# Fitting a nanobody to a RelE/ParE family toxin

The surface this nanobody covers is a largely hydrophobic helical face, bordered by positively charged side chains and by a loop carrying valine and proline. It belongs to a RelE/ParE family toxin from a type II toxin-antitoxin system.

Target sequence: MIQSFGNKETEAVFKRQRTRRFGAFQKPALVKLLMLHAATRIEDLRVPPGNRLEALKGDRAGQYSIRINQQWRICFRFENGDAYDVEISDYH

Starting nanobody: EVQLVESGGGLVQPGRSLTLSCAASGFLVSFFRVGWYRQAPGKQRELVAAIEREGTYYADSVKGRFTISRDNAKNSIYLQMNSLRPEDTALYYCALILPEYSGLGYDEADYWGQGTQVTVSS

The predicted pose of the binder on its target:
């Protein structure tokens, strides 16, 4: 389950509130957030393969990401079936 | 990308059976509420059946005649339609129904297929 967000705009997408920044892809982003919310193990997020589940490195070591589209992804920490600091991030 | 592709529609005589198929991509049918809507000419679109993690729903007009099912391996849902009647004639849509925080009803889905026509006539 999602337990915390990295910013208010990501939380607004999850609550189905309109956002200026993410409006063009807000519905696809919500689908991915709901997948994250439903996941009980990190392996659940390997499917569908379009998620491009990735363990992040460097400054983001200890985090994962899943893909929304070519430009945007969701970054998060995942521990014991829960997701923390969930944030829509510009991949490029 | 969420996509929903219906197939299996056609022209059938009253009392016959038909099976509709919906292939989903971009999400897992096992994690979400997915369903069938229909729209007859000049009528509002209505939810016919839905399946989710823990249950199924059927409109009263189709209970006992229609059965929704899913195949998780094919990421697909199906609508088995038995004892078809002329009033079942409609364009049938597969749809992904996302949860609501604002209390919006189940009558509005978030993603739709293009629909498959079912015509029941002599």

All structures and outcomes here are computed predictions, with no experiment to confirm them. Residues are numbered sequentially along each chain, not by an antibody convention. Each trial makes one replacement in the template, meaning the best design so far.

## Trial 1: p.Leu98Tyr

Leu98, in the binder's CDR3 loop, rests against Leu30 and Val31 of the target helix. Does p.Leu98Tyr undermine what the template already does well?

Yes, it undermines predicted binding. The variant has no reliable placement on the target, so its contacts are unknown. A rigid ring may fit poorly where leucine sits.

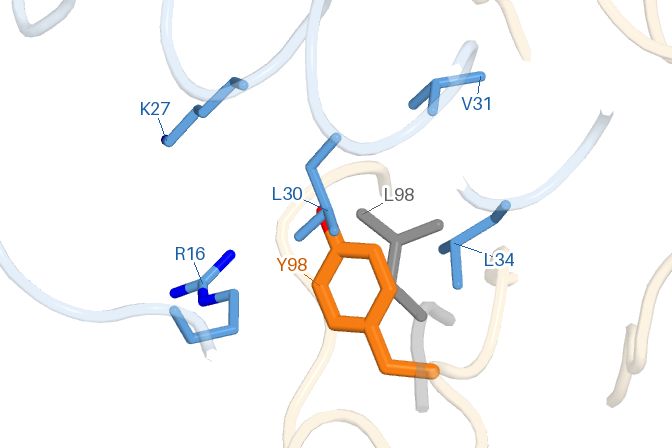
The p.Leu98Tyr replacement, old side chain gray and new orange, with target Arg16, Lys27, Leu30, Val31 and Leu34 in blue. Throughout, dashed lines are the polar contacts of just the one model drawn; the text follows the consensus of the predictions, so the two can differ.

## Trial 2: p.Phe32Tyr

Phe32, in the binder's CDR1, lies across target Val31, Leu34 and Met35. For binding, is p.Phe32Tyr an upgrade or a downgrade?

A large predicted downgrade, with no dependable model of the complex. Tyrosine adds only a hydroxyl, which suggests that this greasy patch lacks either room or a partner for a polar group.

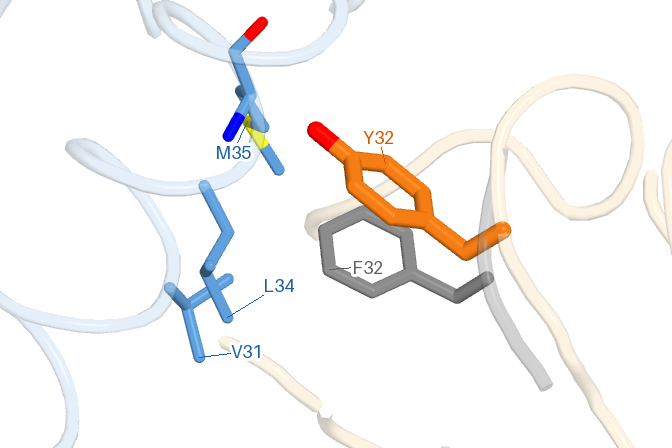
The p.Phe32Tyr replacement beside target Val31, Leu34 and Met35.

## Trial 3: p.Asp110Arg

Asp110 in CDR3 forms a salt bridge with target Arg16, and meets target Lys27 through packing and a backbone hydrogen bond. If we introduce p.Asp110Arg, should we expect the binder to improve?

No, expect a steep decline. The binding arrangement becomes uncertain, probably because reversing the charge trades an attraction for repulsion beside basic target residues.

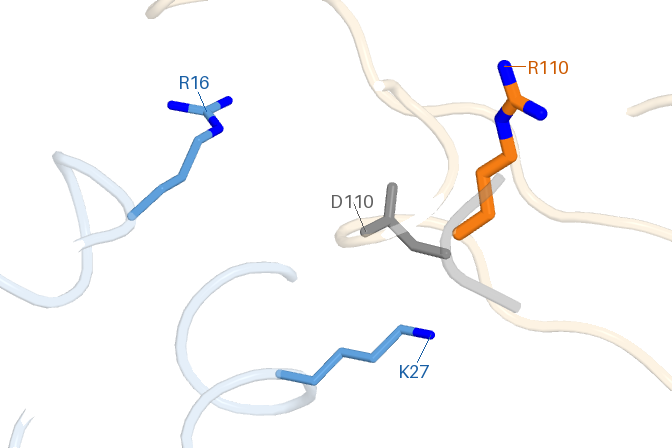
The p.Asp110Arg replacement with target Arg16 and Lys27.

## Trial 4: p.Tyr111Arg

The next CDR3 residue, Tyr111, leans on target Lys27 and Val31. Is the p.Tyr111Arg variant likely to gain or lose affinity?

It is predicted to lose a great deal, and it cannot be placed with confidence. Losing the ring's packing surface is a plausible cause, perhaps compounded by positive charge near the target's lysine.

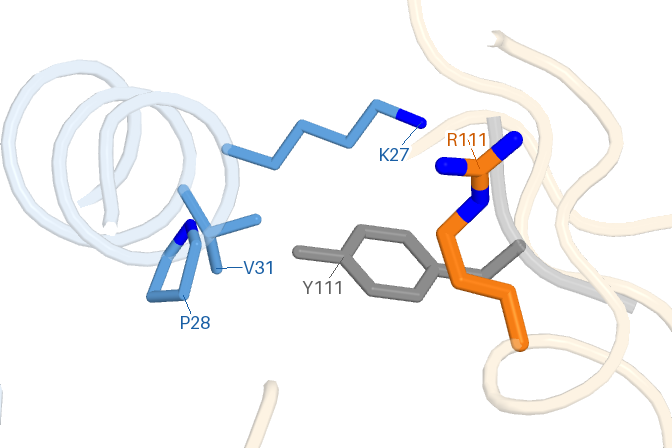
The p.Tyr111Arg replacement near target Lys27, Pro28 and Val31.

## Trial 5: p.Tyr111Ser

Serine puts a small, uncharged group where the binder's Tyr111 meets target Lys27 and Val31. Does p.Tyr111Ser hurt binding?

Yes, predicted binding suffers badly, again without a trustworthy pose. Since both a charged and a neutral replacement do poorly, the missing aromatic ring is the simplest shared explanation.

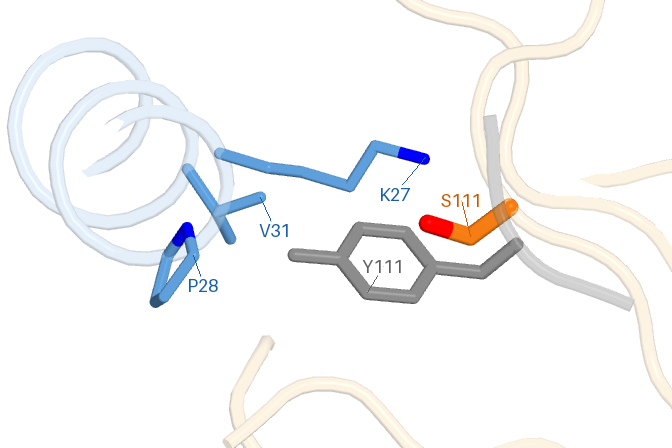
The p.Tyr111Ser replacement near target Lys27, Pro28 and Val31.

## Trial 6: p.Phe31Leu

The binder's Phe31, in CDR1, makes no consistent contact with the target. In what direction, if any, would p.Phe31Leu move binding?

Upward, in the prediction, and this variant becomes the template. Binder Leu31 now rests on target Ala38, while binder Leu28 lets go of target Val47. The smaller, more flexible leucine may settle against the alanine in a way the ring cannot.

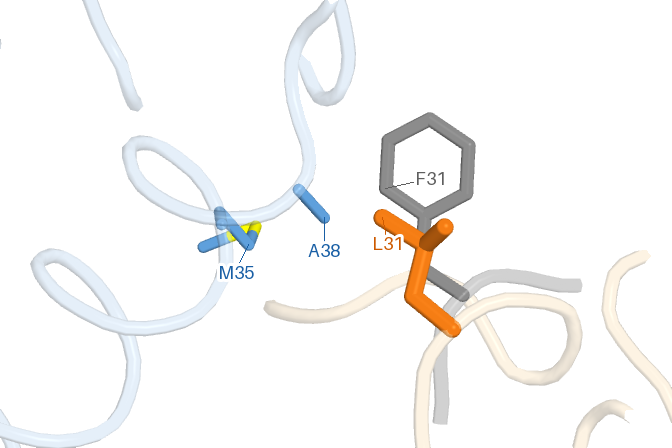
The p.Phe31Leu replacement with target Met35 and Ala38.

## Trial 7: p.Phe32Leu

In the new template, binder Phe32 still covers target Val31, Leu34 and Met35. Does p.Phe32Leu undermine that fit?

Yes, modelled binding weakens. Leucine keeps target Leu34 and Met35 but misses Val31. Binder Leu28 regains target Val47, and binder Arg53 hydrogen-bonds to the backbone of target Ala38, yet these gains apparently cannot make up for the broad ring.

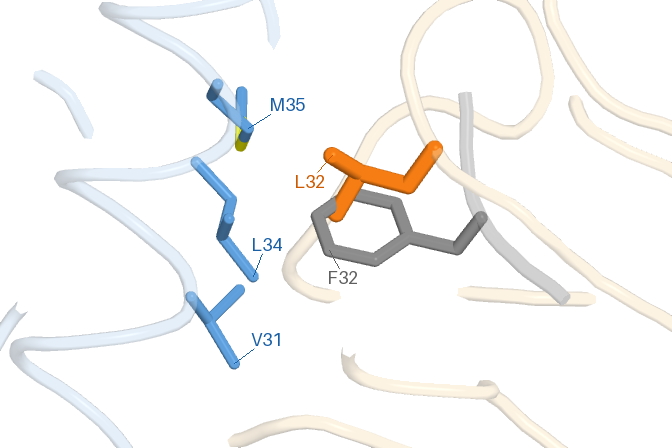
The p.Phe32Leu replacement beside target Val31, Leu34 and Met35.

## Trial 8: p.Leu98Met

Methionine offers an unbranched hydrophobic chain where binder Leu98 touches target Leu30 and Val31. Is p.Leu98Met an upgrade or a downgrade?

A severe downgrade in computed binding. Met98 keeps those contacts and adds target Leu34, but binder Asp110 loses its backbone hydrogen bond to target Lys27. Leucine's particular shape may help seat CDR3, and touching more residues need not mean fitting better.

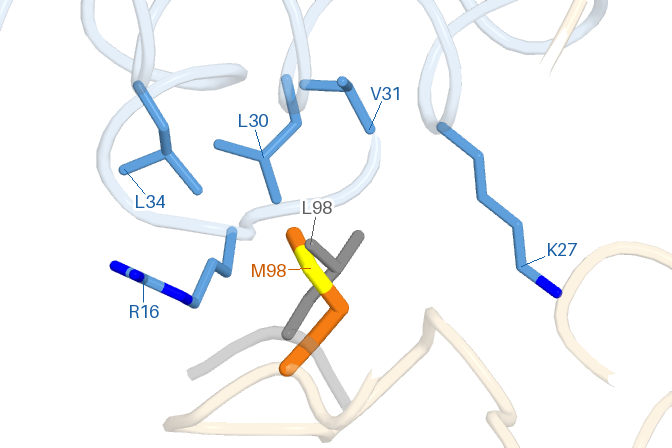
The p.Leu98Met replacement among target Arg16, Lys27, Leu30, Val31 and Leu34.

## Trial 9: p.Phe32Tyr

The binder's Phe32, lying on target Val31, Leu34 and Met35, now has leucine as its CDR1 neighbour. If we introduce p.Phe32Tyr in this setting, should we expect improvement?

No, expect a sharp decline once more, with the complex left uncertain. The neighbouring replacement seems to do little to help the patch accommodate a hydroxyl.

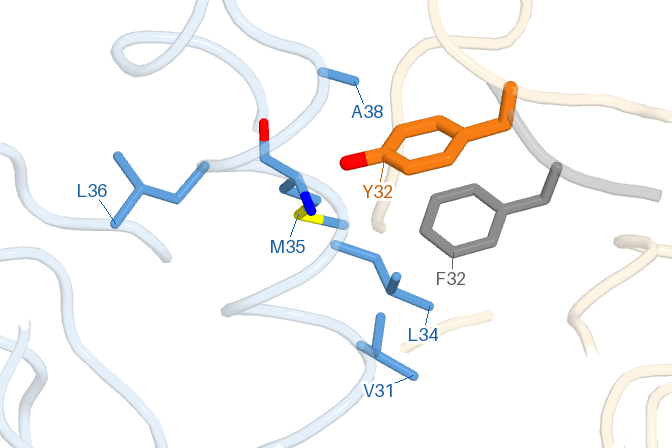
The p.Phe32Tyr replacement with target Val31, Leu34, Met35, Leu36 and Ala38.

## Trial 10: p.Gly26Lys

Gly26 in CDR1 only grazes target Val31, Met35 and Pro48. Is p.Gly26Lys likely to gain or lose affinity?

A heavy loss is predicted, and no convincing pose emerges. Glycine fits tight spaces and adopts backbone angles that other residues resist, so a side chain here may crowd or reshape the loop.

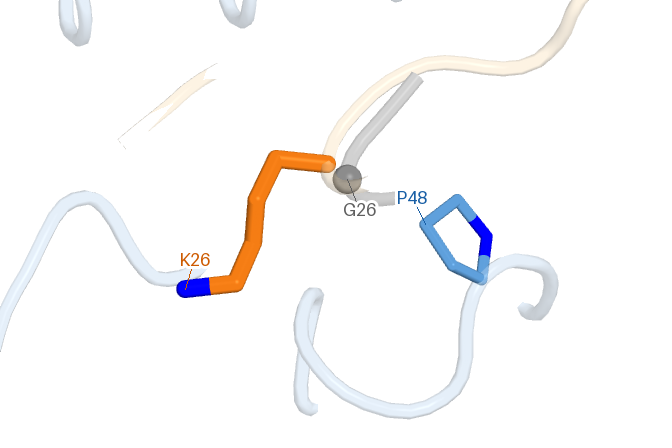
The p.Gly26Lys replacement near target Pro48.

## Trial 11: p.Pro99Met

Pro99 in CDR3 makes a backbone hydrogen bond to target Arg16 and nestles against target Leu34. Does p.Pro99Met hurt binding?

Yes, the predicted damage is large. Met99 only brushes those residues, and binder Tyr101 leaves target Lys15, although binder Leu98 picks up target Leu34. Proline's ring probably holds the backbone in position for the hydrogen bond.

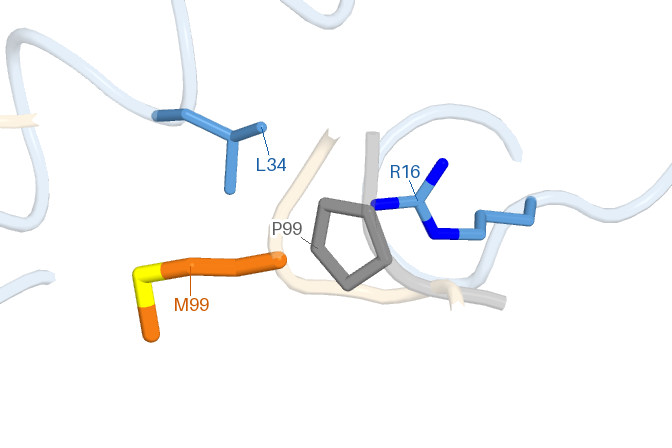
The p.Pro99Met replacement with target Arg16 and Leu34.

## Trial 12: p.Pro99Ile

Isoleucine brings a branched hydrophobic group to the spot where binder Pro99 engages target Arg16 and Leu34. Which way, if any, would p.Pro99Ile move binding?

Far downward, as modelled. Ile99 has no stable contact with the target, and binder Tyr101 again parts from target Lys15. Hydrophobicity seems no substitute for proline's geometry.

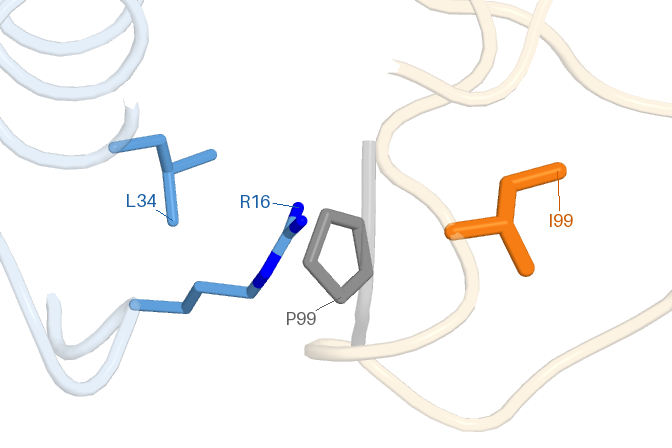
The p.Pro99Ile replacement with target Arg16 and Leu34.

## Trial 13: p.Leu98Phe

Phenylalanine places a ring with no hydroxyl where binder Leu98 meets target Leu30 and Val31. Does p.Leu98Phe undermine what the template does well?

Yes, predicted binding falls greatly, and the variant's placement is unreliable. Taken with tyrosine and methionine, this points to a site that selects for leucine's size and branching.

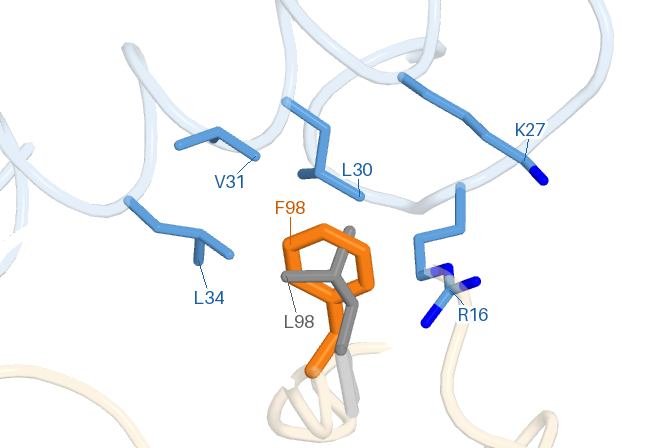
The p.Leu98Phe replacement among target Arg16, Lys27, Leu30, Val31 and Leu34.

## Trial 14: p.Pro99Glu

Glutamate introduces negative charge where binder Pro99 contacts target Arg16 and Leu34. Is p.Pro99Glu an upgrade or a downgrade?

A predicted downgrade, though milder than with methionine or isoleucine. Glu99 scarcely reaches target Arg16, binder Asp110 loses its salt bridge to that arginine, and binder Tyr101 loses target Lys15. The basic surroundings may soften the cost of removing proline without restoring the loop's shape.

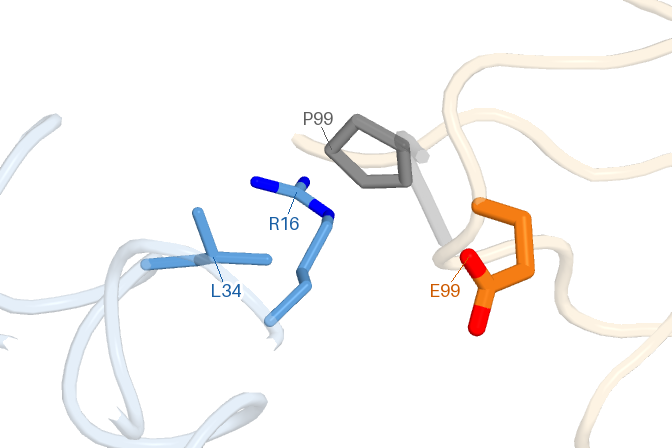
The p.Pro99Glu replacement with target Arg16 and Leu34.

## Trial 15: p.Gly26Met

The target residues that binder Gly26 skims, Val31, Met35 and Pro48, are all nonpolar, as is methionine. If we introduce p.Gly26Met, should we expect the binder to improve?

No, expect a major decline, with no credible pose to inspect. Lysine and methionine both fare badly, which implicates the loss of glycine more than charge.

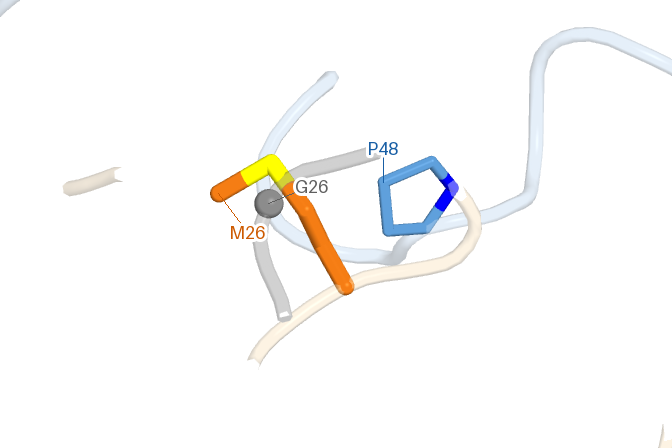
The p.Gly26Met variant laid onto the template's pose, near target Pro48.

## Trial 16: p.Leu28Tyr

Leu28 in CDR1 sits against Pro48 in a target loop. Is p.Leu28Tyr likely to gain or lose affinity?

It is predicted to lose substantially. Yet Tyr28 packs against target Val47 and Pro48 and hydrogen-bonds to the backbone of that valine. These contacts do not explain the result.

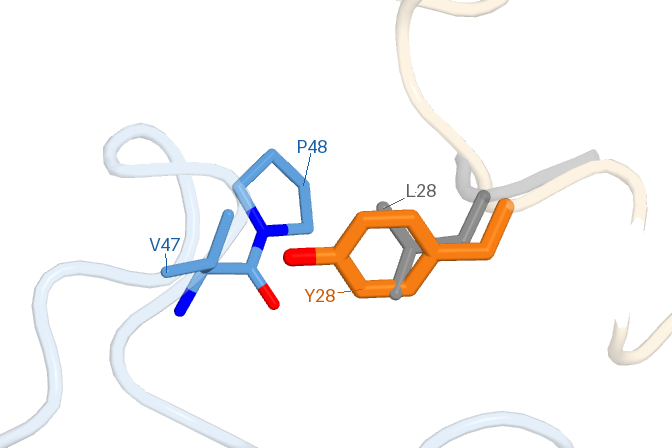
The p.Leu28Tyr replacement beside target Val47 and Pro48.

## Trial 17: p.Phe32Ile

Isoleucine keeps the side chain nonpolar where binder Phe32 spans target Val31, Leu34 and Met35. Does p.Phe32Ile hurt binding?

Yes, computed binding drops sharply, although Ile32 touches the same residues. Binder Leu98 shifts from target Val31 to Leu34, binder Leu28 regains target Val47, and binder Arg53 hydrogen-bonds to the backbone of target Ala38. Contacts alone do not account for the drop, but a flat ring may pack more snugly than either branched chain.

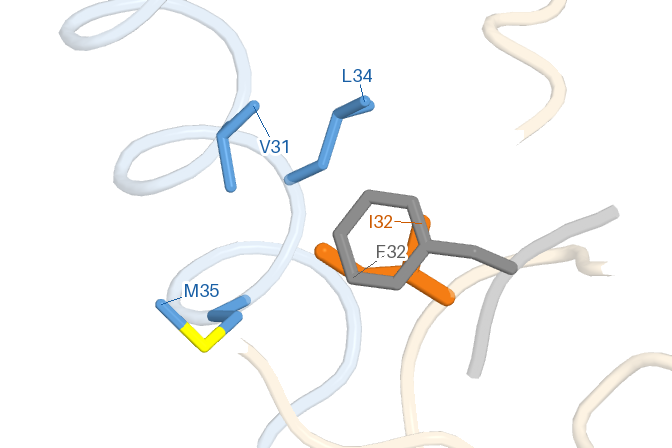
The p.Phe32Ile replacement beside target Val31, Leu34 and Met35.

## Trial 18: p.Glu100Pro

Glu100 in CDR3 makes only glancing contact with target Arg16. In what direction, if any, would p.Glu100Pro move binding?

Strongly upward, by prediction, and the replacement is kept. Pro100 packs against target Arg16, and consecutive prolines may stiffen the loop in a shape suited to it. Binder Tyr101 loses target Lys15 here too, so that contact appears dispensable.

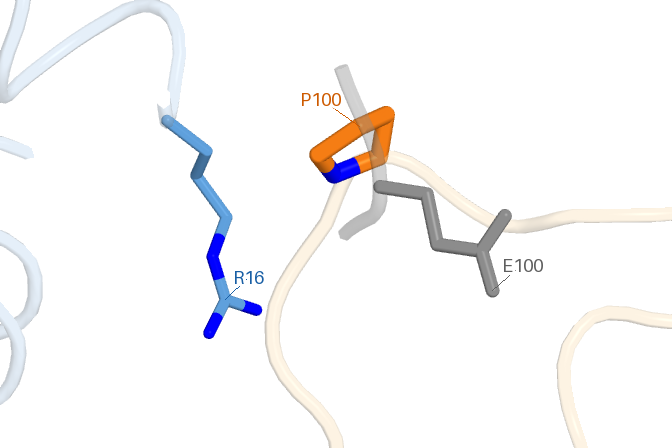
The p.Glu100Pro replacement with target Arg16.

## The design with p.Phe31Leu and p.Glu100Pro

The best design overall carries these two replacements and is predicted to bind far better than the starting nanobody, with a confidently modelled interface.

Final sequence: EVQLVESGGGLVQPGRSLTLSCAASGFLVSLFRVGWYRQAPGKQRELVAAIEREGTYYADSVKGRFTISRDNAKNSIYLQMNSLRPEDTALYYCALILPPYSGLGYDEADYWGQGTQVTVSS

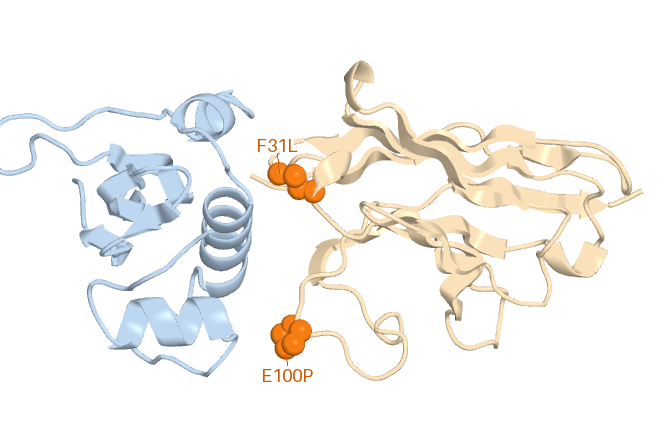
The whole final complex, target pale blue and binder pale orange, with the side chains from p.Phe31Leu and p.Glu100Pro as orange spheres.

Along the target helix from Leu30 to Ala38, the predictions favor closely fitted nonpolar side chains: the binder's Leu31, Phe32 and Leu98, joined by framework Val2. Binder Leu28 covers target Pro48 in the nearby loop.

Around target Arg16, they favor backbone hydrogen bonds from binder Leu98 and Pro99, packing from Pro100, and a salt bridge from Asp110. That aspartate and the binder's aromatic Tyr111 also hold target Lys27.

In the binder, they argue against adding a side chain at Gly26, putting tyrosine at 28 or 32, reversing the charge at 110, or removing the rings at 32, 99 and 111. Even the hydrophobic replacements tried at 32 and 98 lower predicted binding, so this surface appears to ask for shape as much as chemistry.